# Designing a minibinder against a four-helix bundle protein

The target was a four-helix bundle protein from Echinicola jeungdonensis, possibly one domain of a larger chain.

Target sequence: MNTFKTQYYIDLKVWKRSIFLAKDIYVLTANFPNEERFGLTSQLGRASVSIAEGAERRSVKDLKRFLDISYRSLCELENQLCLSNLSKLIGKEKFQSLEIEINEIQKMSYALMNSIKTEK

The site was a mostly helical surface formed by parts of the target's segments M1 to V27 and S48 to R58. The binder was a 90-residue miniprotein.

Starting binder: MSRKESLKFFKGMMLAGISLIEVELPLKPKDPTAEKINKDMREALEELDDDPDESLKKLRKLFKKFKKKFGNDPDYQEAIKSIEEAFKLV

The predicted pose of the binder on its target:
């Protein structure tokens, strides 16, 4: 059994999905009305770019830092998406699909964090 | 989306696709062609920050070659999709 390859595969999936999520949200916020951009759009945009930048390959130590930053950024992103939906900037269906993806990435990140502890 | 931001997301999505291919290579019969194309794509991607137009030109050629030979391999479809989506940004 190759536990390192399993962890690397899970890490790669988390990273890929995080990058795609960040790109989708960045594109979404670019279409918001101008009067909404400096508040909510700016926060969504920064969180999305932060996730993408945090996904660069690093040591195991950096991976744990990335997972922690990503988890916190995803929580904030979910809150901001909820506000965007309540403000009618995004529809219910789009919000729900993004929320599902955020939750899936969070579950994979948690499993990966536990896997790293076991590998010590 | 600015060009700088598009290239950042492109790099991330390309690297994800290249890494997905790397994970599959040892799980399949040895194929020196797949290994070399993927290695060449990684090297071309390292040039992206210094010479983005030349890097993109190389990457398009390498990916076209990869798809021609391996485009129907179910094990590479996730990687191919990632790379295809990346090229939509540039």
């Amino acid at each position: 059994m190759n536990t390192f390859k399993t962890q690397y595969y899970i890490d790669l999936k988390v990273w890929k999905r995080s990058i795609f999520l960040a790109k989708d949200i960045y594109v979404l916020t670019a279409n918001f009305p101008n009067e909404e951009r400096f508040g909510l759009t700016s926060q969504l945009g920064r969180a999305s770019v932060s996730i993408a930048e945090g996904a660069e390959r690093r040591s195991v130590k950096d991976l744990k830092r990335f997972l922690d930053i990503s988890y916190r950024s995803l929580c904030e992103l979910e809150n901001q998406l909820c506000l965007s939906n309540l403000s009618k900037l995004i529809g219910k269906e789009k919000f729900q699909s993004l929320e599902i993806e955020i939750n899936e990435i969070q579950k994979m990140s948690y499993a990966l964090m536990n896997s790293i502890k076991t590998e010590k | 989306m600015s060009r700088k931001e598009s290239l950042k997301f492109f790099k991330g999505m390309m690297l994800a696709g290249i890494s997905l291919i790397e994970v599959e290579l040892p799980l399949k019969p040895k194929d020196p062609t797949a290994e070399k194309i993927n290695k060449d794509m990684r090297e071309a991607l390292e040039e992206l920050d210094d010479d983005p137009d030349e890097s993109l030109k190389k990457l398009r050629k390498l990916f076209k070659k990869f798809k021609k030979k391996f485009g129907n391999d179910p094990d590479y479809q996730e990687a191919i999709k990632s790379i295809e989506e990346a090229f939509k940004l540039v």

Structures and outcomes alike were computed rather than measured, with each replacement judged from the modelled interface. Every step modified the best design so far, called the reference, and was compared with it.

## Step 1: L20A+E78K

The L20A+E78K complex was predicted to bind less tightly than the starting design, which remained the reference. The replacements shortened a leucine in binder helix 1 and reversed a charge in helix 4. Neither design had a reliable placement, so contacts offered no explanation.

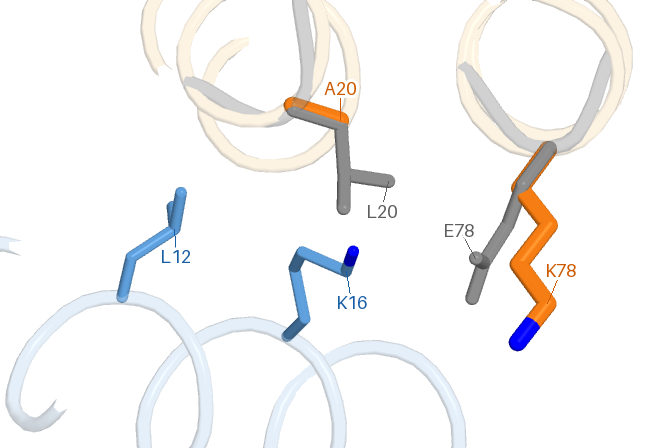
L20A+E78K near target L12 and K16, with the old binder superimposed on the new pose, old side chains gray, new ones orange and target residues blue. Only one of the repeated predictions is pictured each time, with dashes for its possible hydrogen bonds; the description keeps to bonds found in a majority of the models.

## Step 2: E5V

The E5V form was predicted to grip the target far more tightly and became the reference. The binder now adopted a defined pose, with V5 of helix 1 against target Y26. A small hydrophobic group probably suited this aromatic ring better than a charged glutamate.

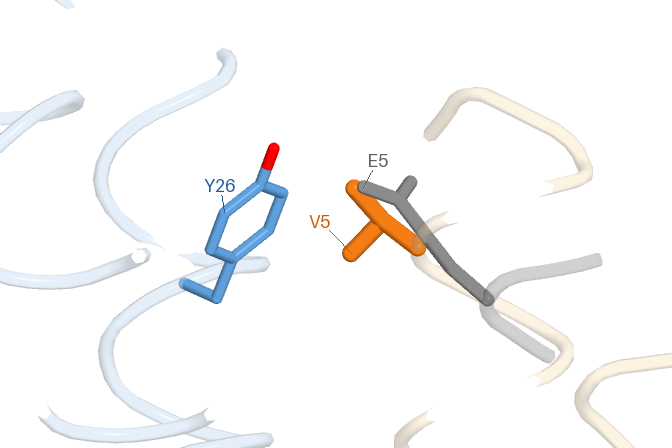
E5V beside target Y26.

## Step 3: S82I

With S82I, the predicted hold was looser. In helix 4, serine had touched target F20, whereas isoleucine met target K16. Binder A16 and E78 lost their packing against that lysine, and binder M13 shifted from target K23 to I19. The larger side chain may have disturbed its neighbours in this background.

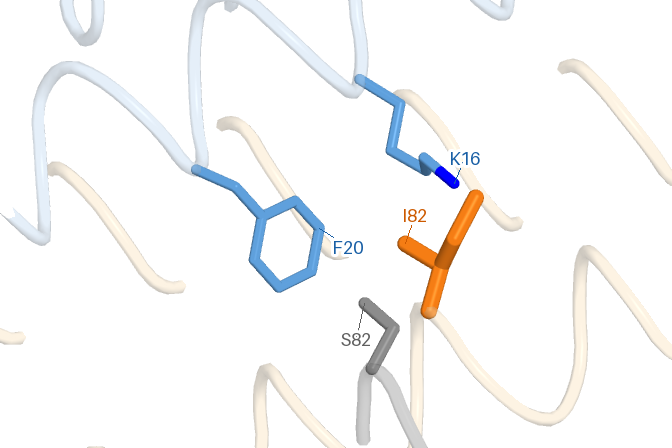
S82I with target K16 and F20.

## Step 4: S82G

The S82G complex was predicted to bind about as tightly as the reference, which was retained. Glycine only grazed target F20, and binder K11 lost its salt bridge to target E56. The serine side chain apparently contributed little.

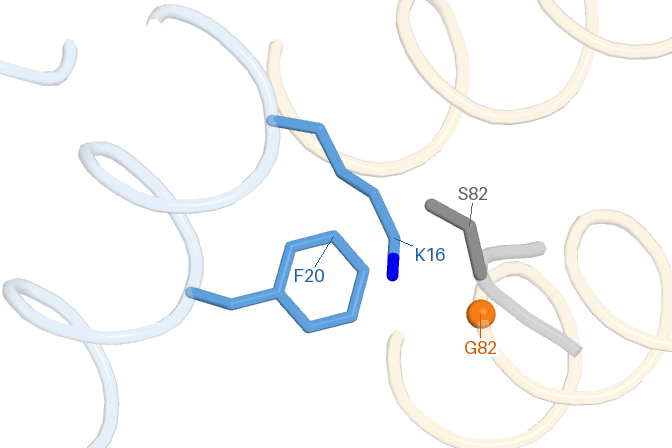
S82G with target K16 and F20.

## Step 5: L20A+E78R+E85S

The L20A+E78R+E85S form was predicted to grip far less tightly, and its pose became uncertain. Binder L20 had packed against target L12 and K16. In helix 4, E85 had touched target F20, and E78 had formed salt bridges with target K13 and K16. Lost packing and an arginine facing lysines were both plausible causes.

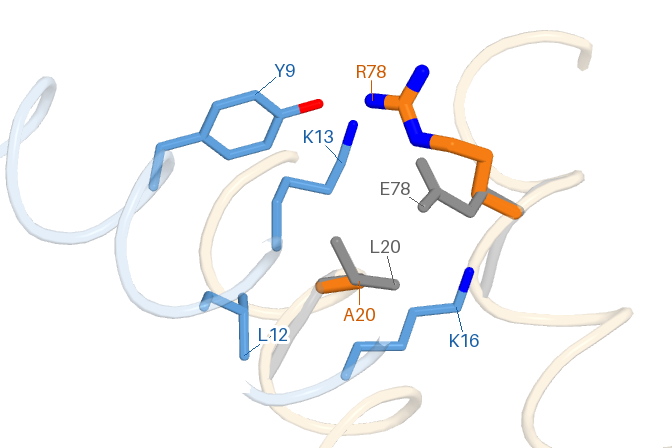
E78R and L20A, overlaid on the earlier pose, with target Y9, L12, K13 and K16.

## Step 6: K11L

K11L made the predicted hold far looser, leaving no dependable pose. Leucine could not supply the salt bridge from helix 1 to target E56. Since step 4 had lost that bridge harmlessly, placing a hydrophobic group beside the acid may also have mattered.

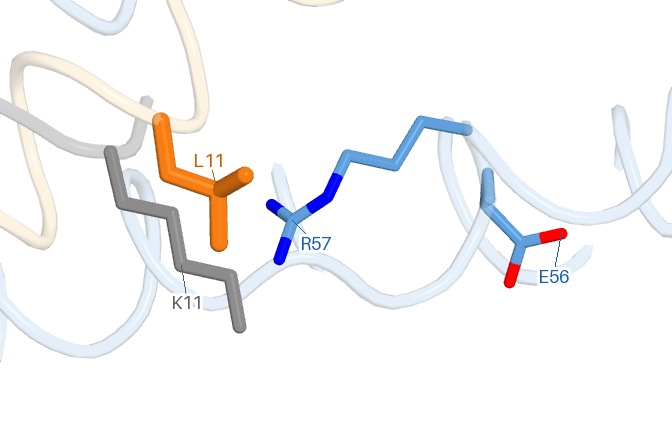
K11L with target E56 and R57.

## Step 7: E22D+V23M

The E22D+V23M complex was predicted to bind less tightly. In helix 1, neither acid at position 22 made a lasting contact. Methionine kept valine's contacts with target Y8 and Y9 and also reached K5 and L12, while binder E78 stopped packing against target K16. The broader contact did not explain the decline.

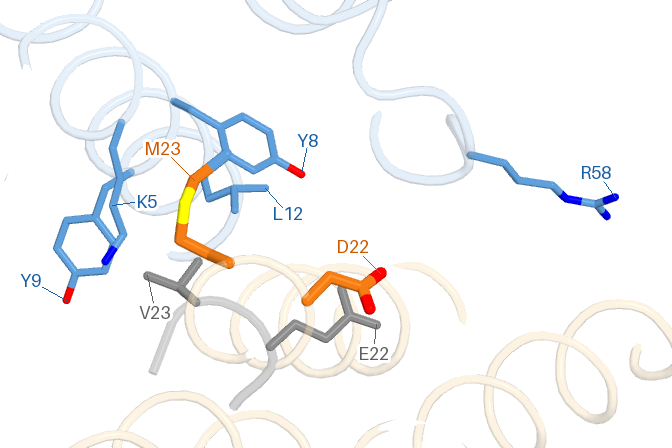
E22D+V23M with target K5, Y8, Y9, L12 and R58.

## Step 8: A16T

The A16T form was predicted to grip less tightly. Both side chains, midway along helix 1, packed against target K16, so the contacts gave no clear reason. Threonine's hydroxyl may have been poorly accommodated between the helices.

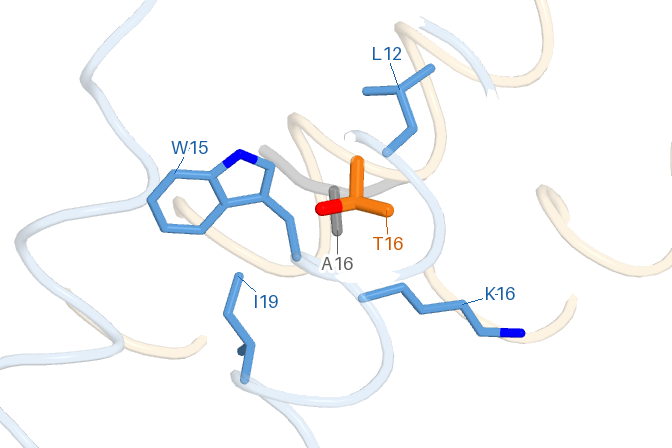
A16T with target L12, W15, K16 and I19.

## Step 9: K8E+A16L

With K8E+A16L, the predicted hold was far looser and no reliable pose remained. Binder K8, in helix 1, had formed a salt bridge with target E53, which glutamate would be expected to repel. Leucine might also have been too long for alanine's place against target K16.

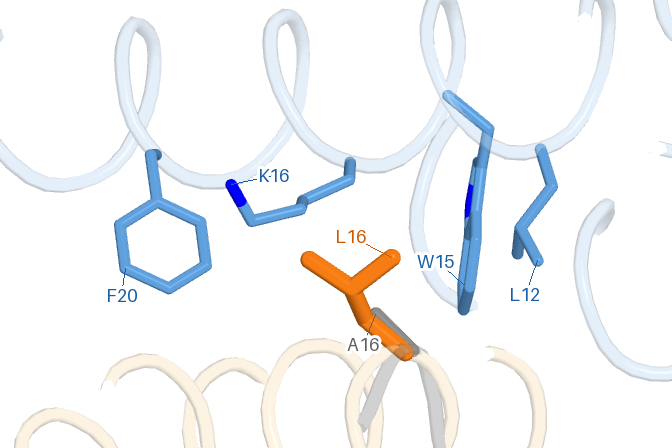
A16L, overlaid on the earlier pose, with target L12, W15, K16 and F20.

## Step 10: M13E+L27F+E78D

The M13E+L27F+E78D complex was predicted to bind far less tightly, with no settled placement. In helix 1, M13 had packed against target F20 and K23, and L27 against target M1. Charge beside an aromatic ring, added bulk at position 27, or a shorter acid reaching for target K13 and K16 could each have contributed.

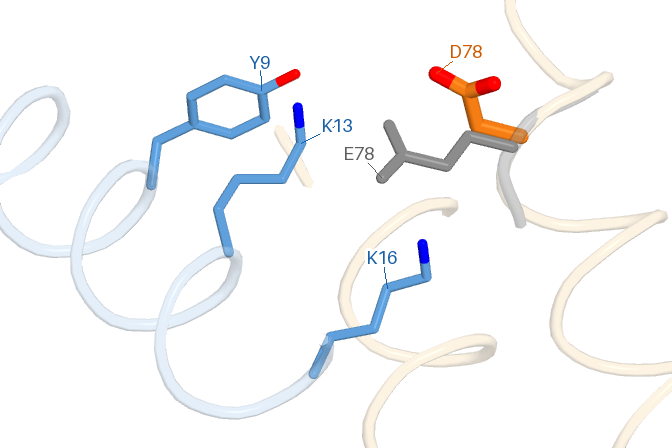
E78D, overlaid on the earlier pose, with target Y9, K13 and K16.

## Step 11: K11R+M13V+L89W

The K11R+M13V+L89W form was predicted to grip less tightly. Arginine only brushed target E56, losing lysine's salt bridge, and valine exchanged target K23 for I19 while keeping F20. In helix 4, tryptophan added target I19 and F20 to leucine's K23 contact. Its bulk may have displaced that helix, since binder E78 and S82 both lost contacts.

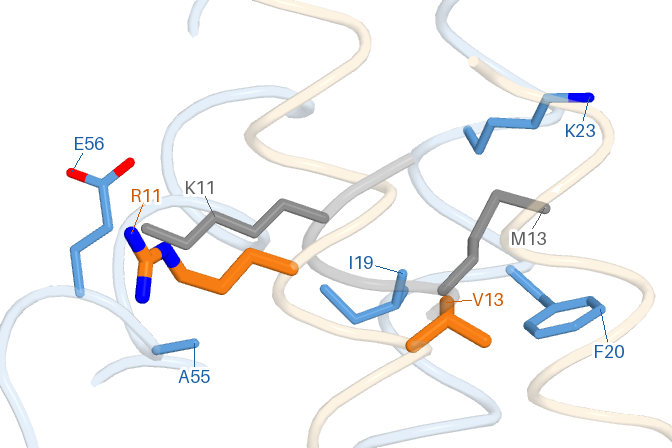
M13V and K11R with target I19, F20, K23, A55 and E56.

## Step 12: G12W+S82K

G12W+S82K made the predicted hold far looser and the pose unreliable. Binder G12, in helix 1, had lain just within reach of target W15 and I19, probably leaving too little room for tryptophan. Lysine in place of S82, beside target F20, would also have brought positive charge near target K16.

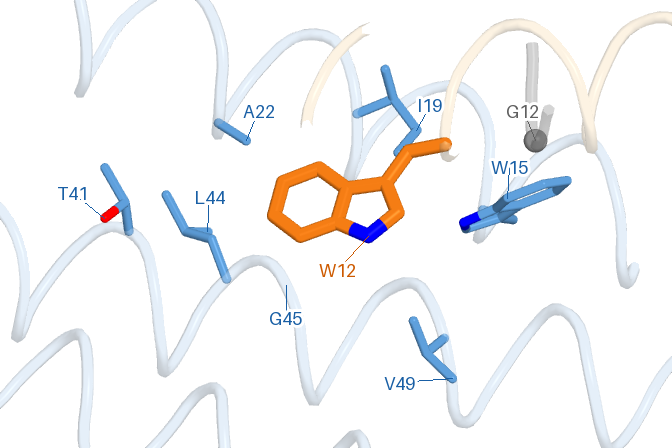
G12W with target W15, I19, A22, T41, L44, G45 and V49.

## Step 13: V5F+G12S+S19W

The V5F+G12S+S19W complex was predicted to bind far less tightly and lacked a credible pose. Along helix 1, V5 had met target Y26, G12 had skimmed target W15 and I19, and S19 had touched target L12. Crowding by the new rings or burial of serine's hydroxyl could have been responsible.

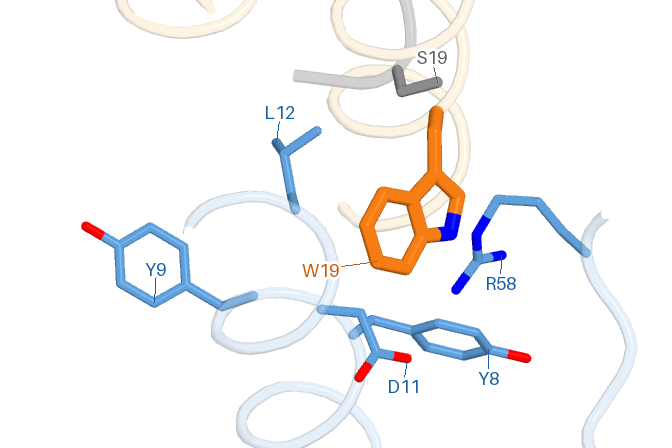
S19W with target Y8, Y9, D11, L12 and R58.

## Step 14: G12A+A16V

The G12A+A16V form was predicted to grip more tightly and became the reference. Alanine packed against target I19 and A52, where glycine had made only glancing contact. Valine kept target K16 and added W15. Binder F9 gained target V49, although the K11 bridge to target E56 disappeared.

These small nonpolar additions probably filled spare space, and alanine also favors helices more than glycine does. Valine resembles the threonine of step 8 without its hydroxyl, but neither replacement here was tested alone.

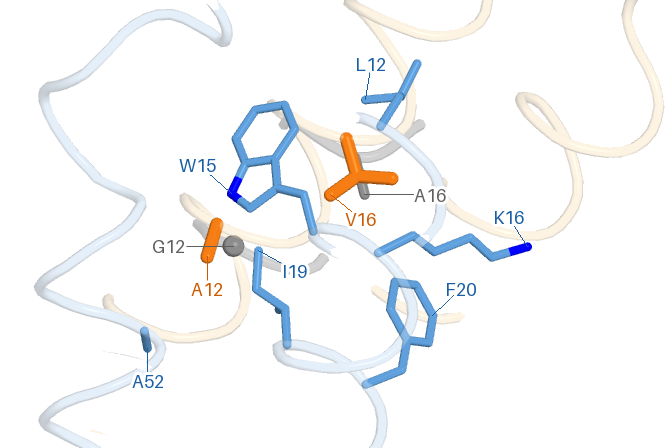
G12A+A16V with target L12, W15, K16, I19, F20 and A52.

## Step 15: S19Q+E24D+P26D

With S19Q+E24D+P26D, the predicted hold was essentially unchanged, and the reference stayed. In helix 1, glutamine kept serine's contact with target L12 and added a hydrogen bond to target R58. Positions 24 and 26 had lacked stable contacts; now D24 grazed target Y9 and D26 formed a salt bridge with target K5. The binder's K11 bridge returned, but lost packing against target W15 and F20 may have offset these gains.

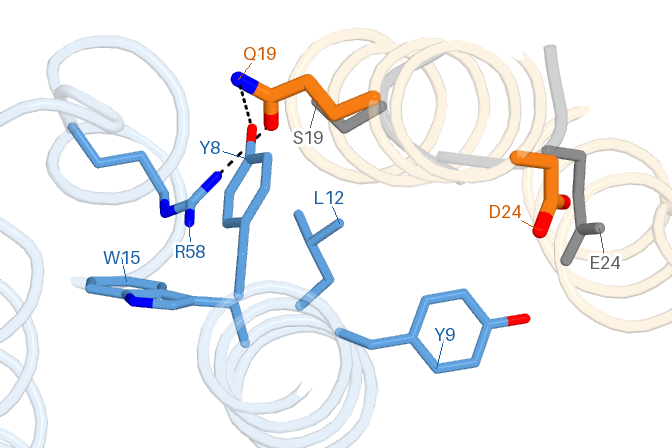
S19Q and E24D with target Y8, Y9, L12, W15 and R58.

## Step 16: S19Q+P26D+S82I

The S19Q+P26D+S82I complex was predicted to bind more tightly and became the reference. Binder Q19 again bonded to target R58, and D26 paired with target K5. Isoleucine kept serine's contact with target F20 and added K16, whereas in step 3 it had lost F20. The K11 bridge returned, while packing against target W15 and the binder's E78 bridge to target K16 were lost.

The value of I82 thus seemed to depend on its surroundings. Because step 15 also carried E24D, the gain could not be assigned to isoleucine alone.

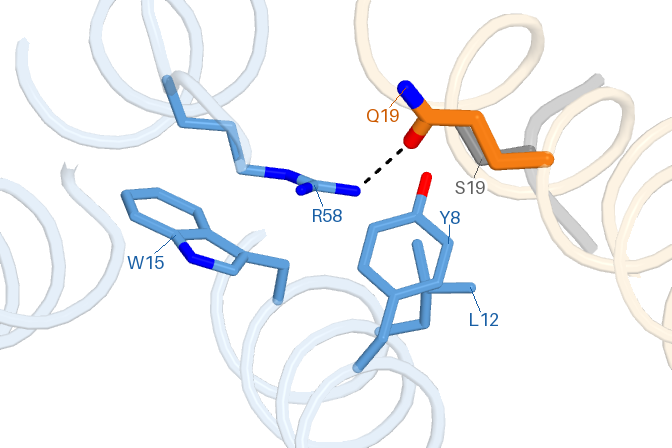
S19Q with target Y8, L12, W15 and R58.

## Step 17: K8M+D26E

The K8M+D26E form was predicted to grip far less tightly. Binder K8 had packed against target V49 and paired with E53, and binder D26 had paired with target K5. Neither new side chain held a persistent contact, and binder V5, F9 and K11 also lost packing. Losing salt bridges toward both ends of helix 1 probably loosened it.

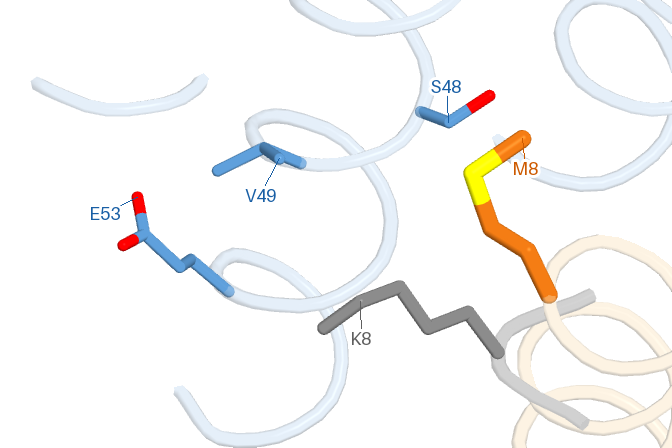
K8M with target S48, V49 and E53.

## The resulting design

The best design came from step 16 and carried E5V+G12A+A16V+S19Q+P26D+S82I. It had a well-defined modelled interface and was predicted to bind far more tightly than the start.

Final binder: MSRKVSLKFFKAMMLVGIQLIEVELDLKPKDPTAEKINKDMREALEELDDDPDESLKKLRKLFKKFKKKFGNDPDYQEAIKIIEEAFKLV

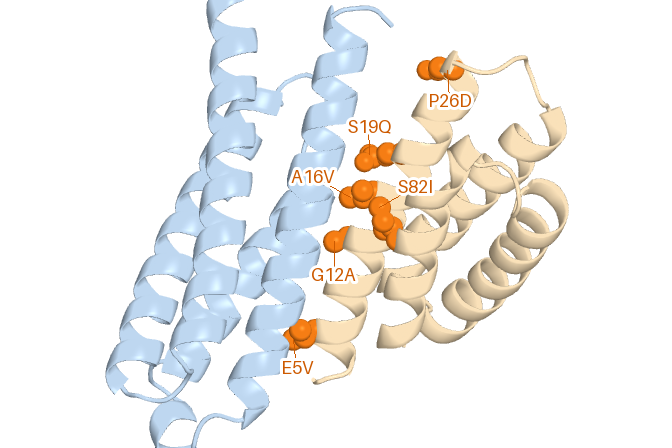
The final complex, with the target pale blue, the binder pale orange and side chains differing from the start as orange spheres.

## What the target wants from a binder

The predictions favored an interface carried by binder helix 1, with a nonpolar centre. Valine at position 5, against target Y26 and V49, was the only replacement to help on its own. Binder F9 and M13 covered the patch around target I19, F20, A22, K23 and Y26, while small nonpolar residues suited positions 12 and 16. Binder L20, V23 and L27 continued the packing toward the target's N terminus.

Around this centre, the models favored complementary polar groups: binder K8 and K11 facing target E53 and E56, Q19 facing target R58, and D26 facing target K5. Helix 4 added I82, E85 and L89 along target K16, F20 and K23, with E78 hydrogen-bonded to target Y9.

The predictions disfavored leucine at position 11 and threonine at 16. Variants that replaced K8 or E78, or put large aromatics at 5, 12 or 19, also fared poorly, though always alongside other replacements. Additional contacts alone did not ensure a tighter predicted hold.